# A minibinder for the strand and helix of GspM

A valine lies midway along an exposed strand of GspM, between a glutamine and an aspartate, and that strand and a neighboring helix form the site considered here. The target is the type II secretion system protein GspM from Nitrobacteraceae, possibly a single domain of it, and the binder has 94 residues. All structures and outcomes below are computational predictions, not experimental measurements.

Target sequence: MEGATITIAGAALLQRASAAVTKFGGNVLSSQVDLQGSQKKAGFVTIIVSFEIPQTGLQQLLYDIEAGMPLLFVDQLIVQTPAGFGAPGEGKLRILLTISGQWRGAK

Starting binder: SNKVKIKEKGIYEITERAKAKKGKRYEIRLKIKVGDDEAEVKIDVDAEDKDLELPIHLRVLFDPGDTVSWGANNLEIDKDDKDVTVKVTVRKIN

Computed backbone of the complex, before any changes:
Amino acid sequence: MEGATITIAGAALLQRASAAVTKFGGNVLSSQVDLQGSQKKAGFVTIIVSFEIPQTGLQQLLYDIEAGMPLLFVDQLIVQTPAGFGAPGEGKLRILLTISGQWRGAK
Amino acid sequence: SNKVKIKEKGIYEITERAKAKKGKRYEIRLKIKVGDDEAEVKIDVDAEDKDLELPIHLRVLFDPGDTVSWGANNLEIDKDDKDVTVKVTVRKIN
């Protein structure tokens, strides 16, 4: 199958990440393919997803990403708690997650 | 129209913004087609407890003839629903 492009690979990765967020009880707030960072010729595609999710859901999500196929890498994880230090939150974290995966379409 | 055909090679910013009214669950879709290949992003939006707004951003390289299309529907009845609206902009960026 010729013609798998970085654009298609990016959309597929975004779908996988977004589905995982929803699966574990989260809500996606934004998602994007980072084409500017993927100008590298390393064959990697990078996405950035912002979401809210319960703390237990985040643990499940990260395990799913790290244990799943195809292999994905967490490049950045920023976690914000809505109620400050140690305060009981409303049960949800605000997350900014940068994920990359190897794109294999260009041989 | 819920589809855009790319006319010039370039880097594009695609923004899909879905607004979903409280009380239902929805599916938001964004489909891209590059040559003979295609991919679709489907996101379930659970708005049972509150109104939600969901942005999807793509910054991607397209060639002439590539397409972007989108949609949304009510998950419970698998049909269109006026309580979910989708606005998409496709903008060539330098």
């Amino acid at each position: 199958m010729e013609g798998a492009t970085i654009t298609i690979a990016g959309a597929a990765l975004l779908q996988r990440a977004s589905a995982a967020v929803t699966k574990f009880g989260g809500n996606v707030l934004s998602s994007q393919v980072d084409l500017q960072g993927s100008q590298k010729k390393a064959g990697f595609v990078t996405i950035i997803v912002s979401f809210e999710i319960p703390q237990t859901g985040l643990q499940q999500l990260l395990y799913d990403i790290e244990a799943g196929m195809p292999l994905l890498f967490v490049d950045q994880l920023i976690v914000q708690t809505p109620a400050g230090f140690g305060a009981p939150g409303e049960g949800k974290l605000r997350i900014l997650l940068t994920i990359s995966g190897q794109w294999r379409g260009a041989k | 129209s819920n589809k855009v055909k790319i006319k010039e090679k370039g880097i594009y910013e695609i923004t899909e913004r879905a607004k979903a009214k409280k009380g239902k669950r929805y599916e938001i879709r964004l489909k891209i087609k590059v040559g003979d290949d295609e991919a679709e992003v489907k996101i379930d939006v659970d708005a049972e407890d509150k109104d939600l707004e969901l942005p999807i951003h793509l910054r991607v390289l397209f060639d002439p003839g590539d397409t972007v299309s989108w949609g949304a529907n009510n998950l419970e009845i698998d049909k269109d629903d006026k309580d979910v609206t989708v606005k998409v902009t496709v903008r060539k960026i330098n």

In the starting model, binder strand 5 runs along the target strand, with His57 pairing its backbone with target Ser31 and Val33. Binder strands 3 and 4 cover the helix around target Thr7, Ile8 and Ala11. Each step alters the running best and is compared with it, and changes are carried forward only where stated.

## The edges of the contact patch

Step 1, E40K, leaves the calculation indifferent. Binder Glu40, on strand 4, only grazes target Gln15. The lysine variant has no reliable pose, so the effect of reversing the charge cannot be read from contacts.

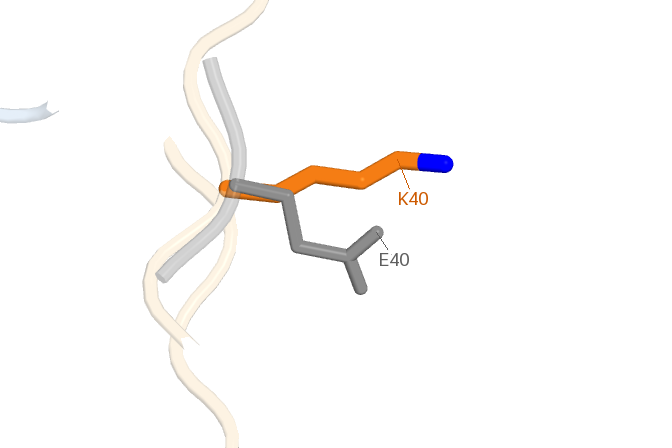
E40K, with the old side chain gray and the new one orange; target residues, blue in these close-ups, are too distant to appear here. Throughout, dashed lines are the polar contacts of just the one model drawn; some don't hold up in repeat predictions, and the text doesn't count them.

Step 2, R59W, is disfavored by the calculation. Binder Arg59, on strand 5, lightly touches target Val33 and Leu35, and the tryptophan variant cannot be placed with confidence. A large, rigid ring may fit poorly beside the target strand.

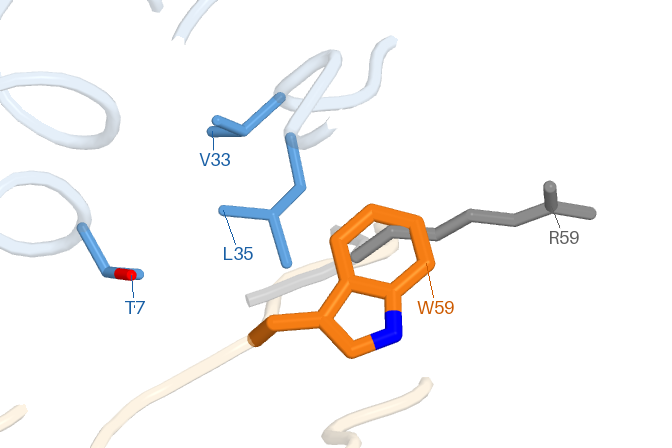
R59W with target Thr7, Val33 and Leu35.

In step 3, E40N makes no appreciable difference. Asparagine brushes target Gln15 just as glutamate does. With negative, positive and neutral side chains faring alike, this position appears to matter little.

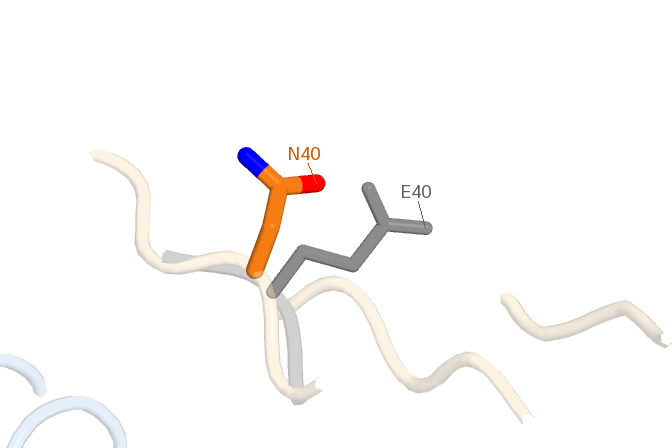
E40N, with no target residue near enough to draw.

The calculation favors step 4, L54A, which becomes the running best. On binder strand 5, Leu54 packs against target Val28 and Leu29, while alanine keeps only Leu29. Lost packing does not itself explain a gain, but a smaller side chain may let the strands settle together more easily.

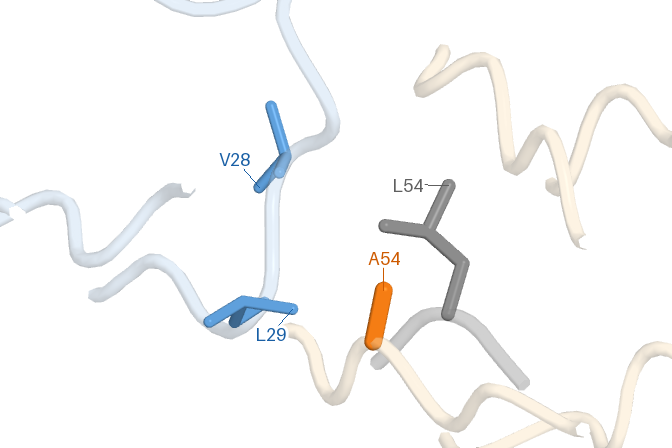
L54A beside target Val28 and Leu29.

Step 5, D37T, is disfavored. Binder Asp37, on strand 4, rests against target Ile8, whereas threonine only skims Ile8 and Ala4. This is the amino end of the target helix, where free backbone NH groups often welcome a carboxylate, and a neutral, branched side chain may serve less well.

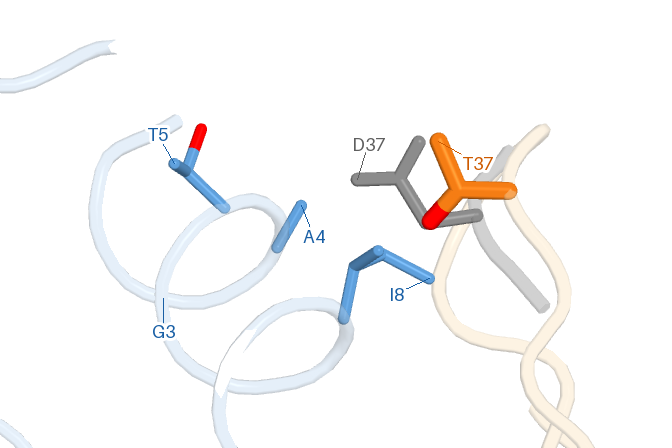
D37T near target Gly3, Ala4, Thr5 and Ile8.

With E53A in step 6, the result is about level. Both glutamate and alanine make only glancing contact with target Leu29 from strand 5. Elsewhere, binder Ile32 gains packing on target Ala11, and the backbones of binder Pro55 and Leu61 gain hydrogen bonds to target Ser31 and Thr7, without a net benefit.

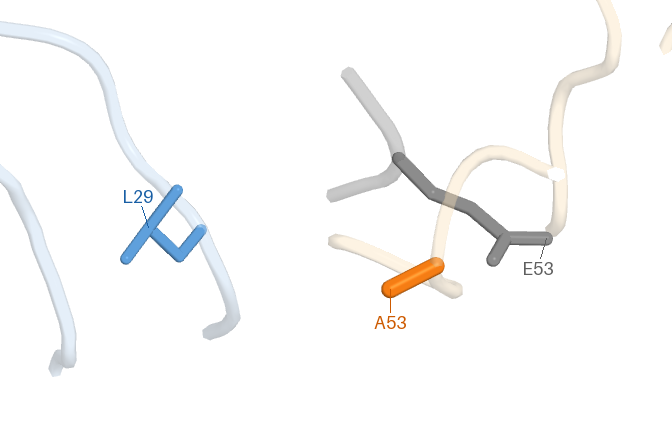
E53A next to target Leu29.

Step 7, D37E, is neither favored nor disfavored. Glutamate keeps the packing on target Ile8 and also reaches Ala4, touching it and hydrogen bonding to its backbone. Alongside the threonine result, this suggests that the carboxylate matters more than the length of the side chain.

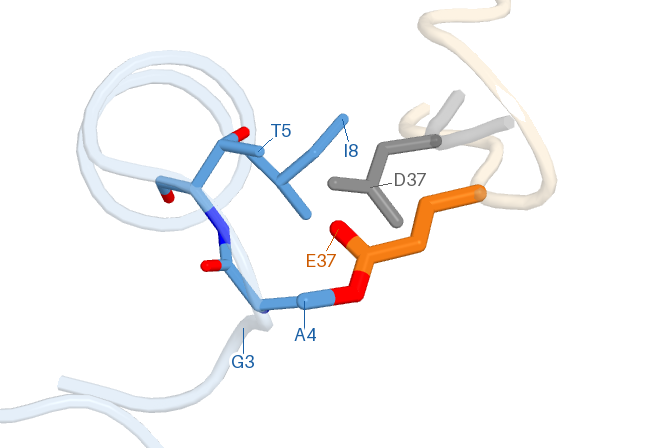
D37E near target Gly3, Ala4, Thr5 and Ile8.

## Along the paired strands

Step 8 tries R59W again, now with Ala54 in place, and the calculation strongly disfavors it. In this running best, binder Arg59 pairs its backbone with target Val33 and Leu35, and both packs against and forms a salt bridge with target Asp34. Tryptophan again yields no trustworthy pose. The larger penalty may reflect a better established pairing for the ring to disturb.

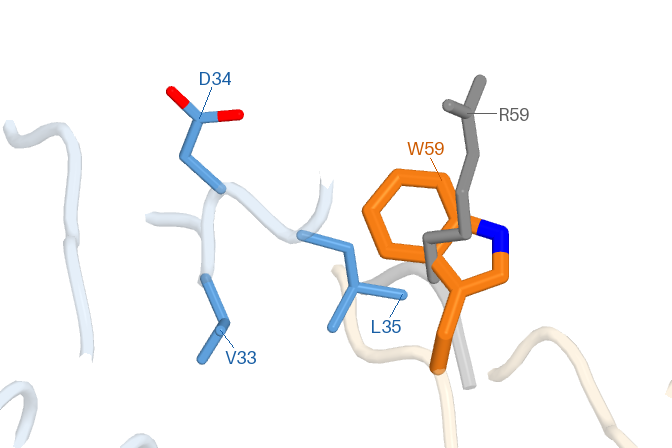
R59W with target Val33, Asp34 and Leu35.

P55F, in step 9, is disfavored by the calculation. Binder Pro55 lies against target Ser30 and makes a backbone hydrogen bond with Ser31. The phenylalanine variant has no dependable placement, so crowding of the paired strands by its ring is only a possible explanation.

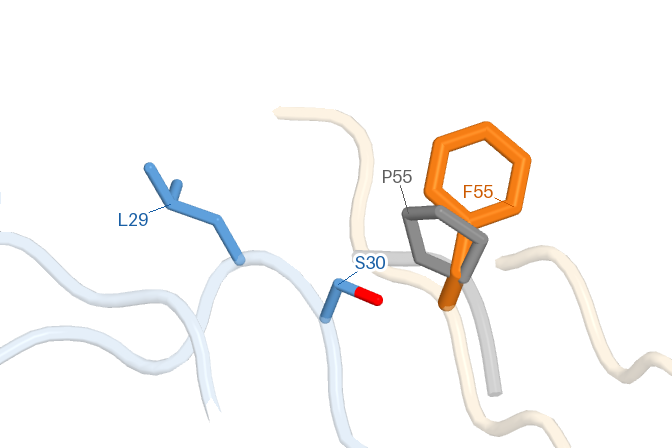
P55F beside target Leu29 and Ser30.

In step 10, R59K comes out about even. Lysine preserves the backbone bonds to target Val33 and Leu35 and the packing on Asp34, and it also touches Gln36, but the salt bridge is gone. That bridge therefore seems dispensable when a slender, flexible side chain leaves the pairing intact.

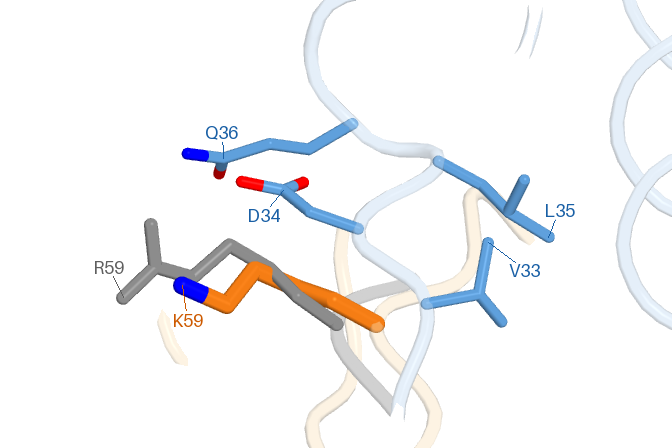
R59K with target Val33, Asp34, Leu35 and Gln36.

Step 11, L58M, is favored and is carried forward. Binder Leu58 packs on target Val33, while methionine reaches both Val33 and Ala11 of the helix. Its longer, unbranched chain probably fills the nonpolar space between strand and helix better. Nearby, binder Val34 gains packing on target Thr5, binder Asp37 bonds to the backbone of target Ala4, and the backbone of binder Leu61 bonds to target Thr7.

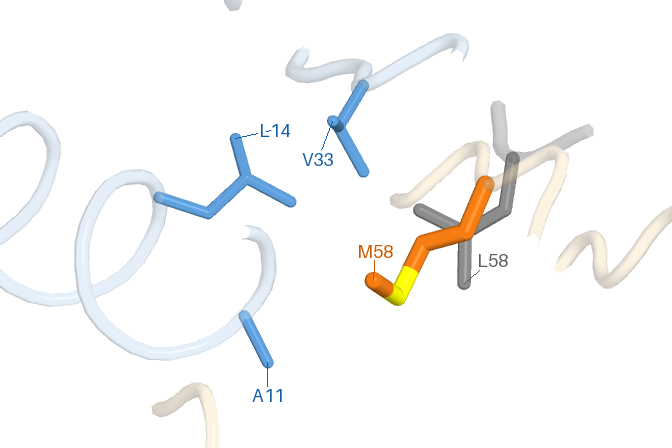
L58M among target Ala11, Leu14 and Val33.

## The face of the helix and its junction with the strand

The calculation favors L61P in step 12, making it the running best. Proline keeps the backbone hydrogen bond from this strand 5 position to target Thr7 and adds packing on target Ile6 and Leu35. Its compact ring seems to suit that nonpolar corner and may also steady the backbone. Binder Ala39 gains contact with target Ala11 and Ala12, while binder Val34 loses target Thr7 and binder Asp37 loses target Ile8.

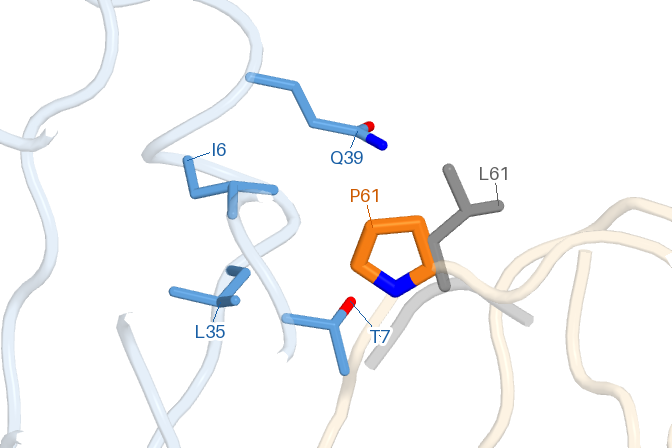
L61P with target Ile6, Thr7, Leu35 and Gln39.

Step 13, F62V, is disfavored. Binder Phe62 packs on target Thr7, but valine holds no lasting contact with the target. The surroundings shift too: binder Ile32 and Val34 leave target Ile8, and binder Asp37 loses its bond to target Ala4. New contacts, including a salt bridge from binder Glu48 to target Lys92, do not compensate. The aromatic ring may help keep the helix seated.

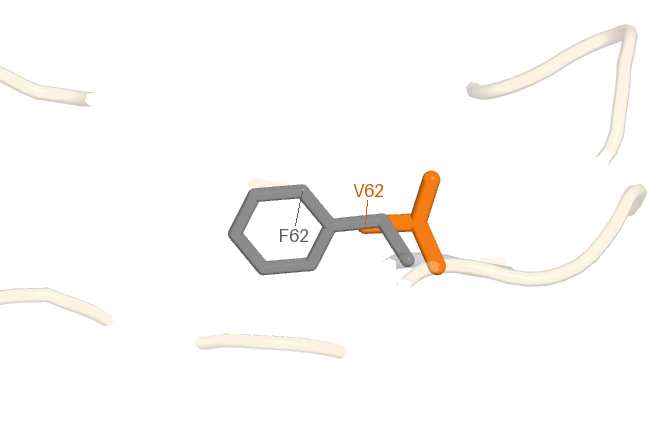
F62V, with the old binder laid onto the new pose and no target residue close enough to draw.

For step 14, V41A, the calculation shows no real preference. Binder Val41, on strand 4, packs on target Ala11 and Leu14, and alanine retains only Leu14. The position evidently tolerates a smaller nonpolar side chain.

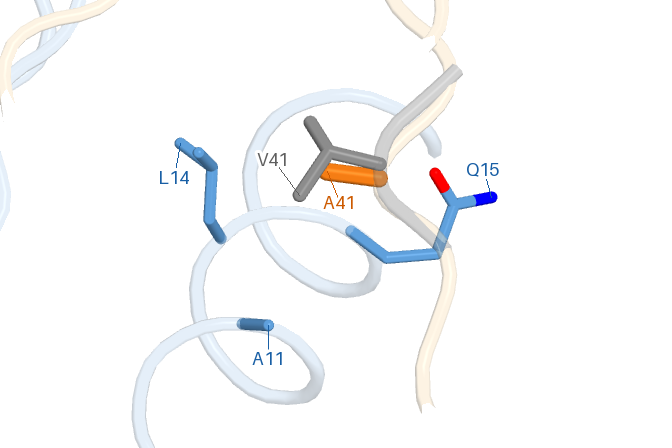
V41A facing target Ala11, Leu14 and Gln15.

V34Q, in step 15, is also a draw. Binder Val34, on strand 3, packs on target Thr5 and Ile8. Glutamine keeps these contacts, adds Thr7 and hydrogen bonds to Thr5. However, binder Asp37 loses its bond to target Ala4, and binder Ala39 leaves target Ala11 and Ala12, so gains and losses may cancel.

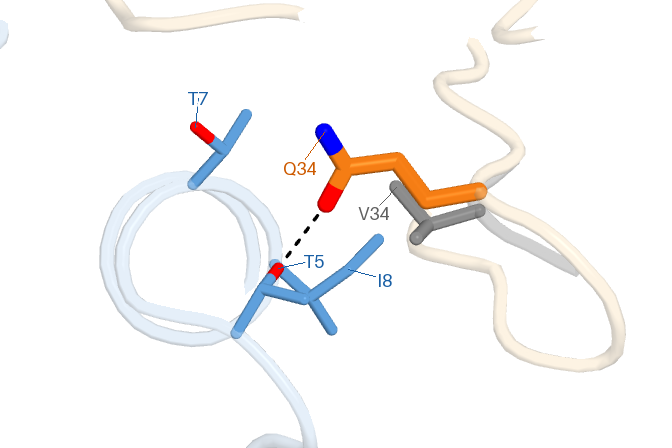
V34Q with target Thr5, Thr7 and Ile8.

Step 16 combines V41I, P55A and R59K, and the set is favored by the calculation and kept. Binder Ile41 extends valine's packing on target Ala11 and Leu14 to Gln15. Binder Ala55 gives up proline's contact with target Ser30 but pairs its backbone with Leu29 as well as Ser31, plausibly because alanine supplies the NH that proline lacks without the bulk of phenylalanine. Binder Lys59 keeps its backbone pairing and its packing on target Asp34, without the salt bridge.

Binder Val34 and Asp37 also regain target Thr7 and Ile8 respectively, while binder Ile32 leaves both and Asp37 stops packing on target Ala4. R59K alone was neutral on an earlier running best, and the other changes are never isolated, so none can take the credit individually.

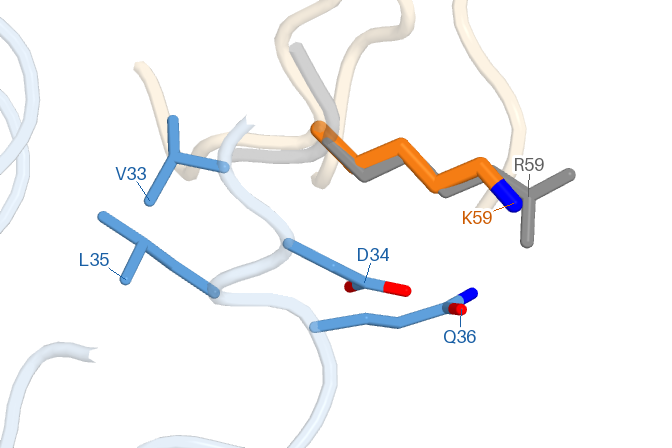
R59K, one of the combined changes, with target Val33, Asp34, Leu35 and Gln36.

## The whole interface

The best design overall is that of step 16, carrying V41I, L54A, P55A, L58M, R59K and L61P. The calculation favors it by a wide margin over the start, and its predicted interface is confident.

Final binder: SNKVKIKEKGIYEITERAKAKKGKRYEIRLKIKVGDDEAEIKIDVDAEDKDLEAAIHMKVPFDPGDTVSWGANNLEIDKDDKDVTVKVTVRKIN

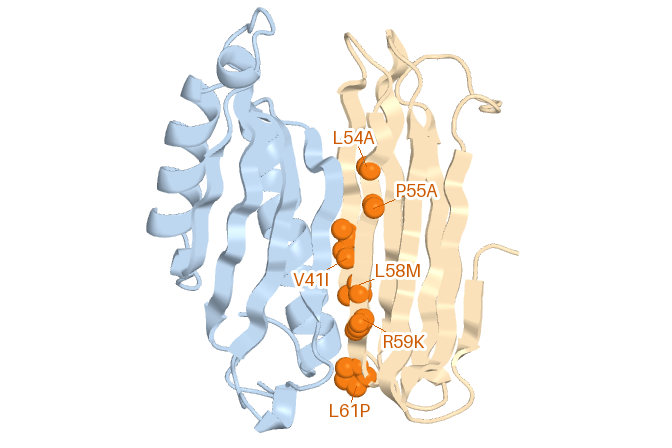
The final complex, with the target pale blue, the binder pale orange and the side chains that differ from the start as orange spheres.

The predictions favor a binder that pairs its backbone along the target strand, with binder positions 55, 57 and 59 meeting target Leu29, Ser31, Val33 and Leu35. Small side chains suit binder positions 54 and 55, although Ala55 is seen only in combination. Position 59 accepts arginine or lysine and does not appear to need a salt bridge.

Toward the helix, they favor nonpolar packing: binder Met58 against target Ala11, Leu14 and Val33, binder Pro61 against target Ile6 and Leu35, and binder Phe62 against target Thr7. A carboxylate suits binder position 37 near the start of the helix. Binder positions 34 and 41 cover the helix with some latitude, while 40 and 53 seem to contribute little. The changes to avoid are bulky aromatics at binder positions 55 and 59, threonine in place of the acid at 37, and shrinking Phe62 to valine.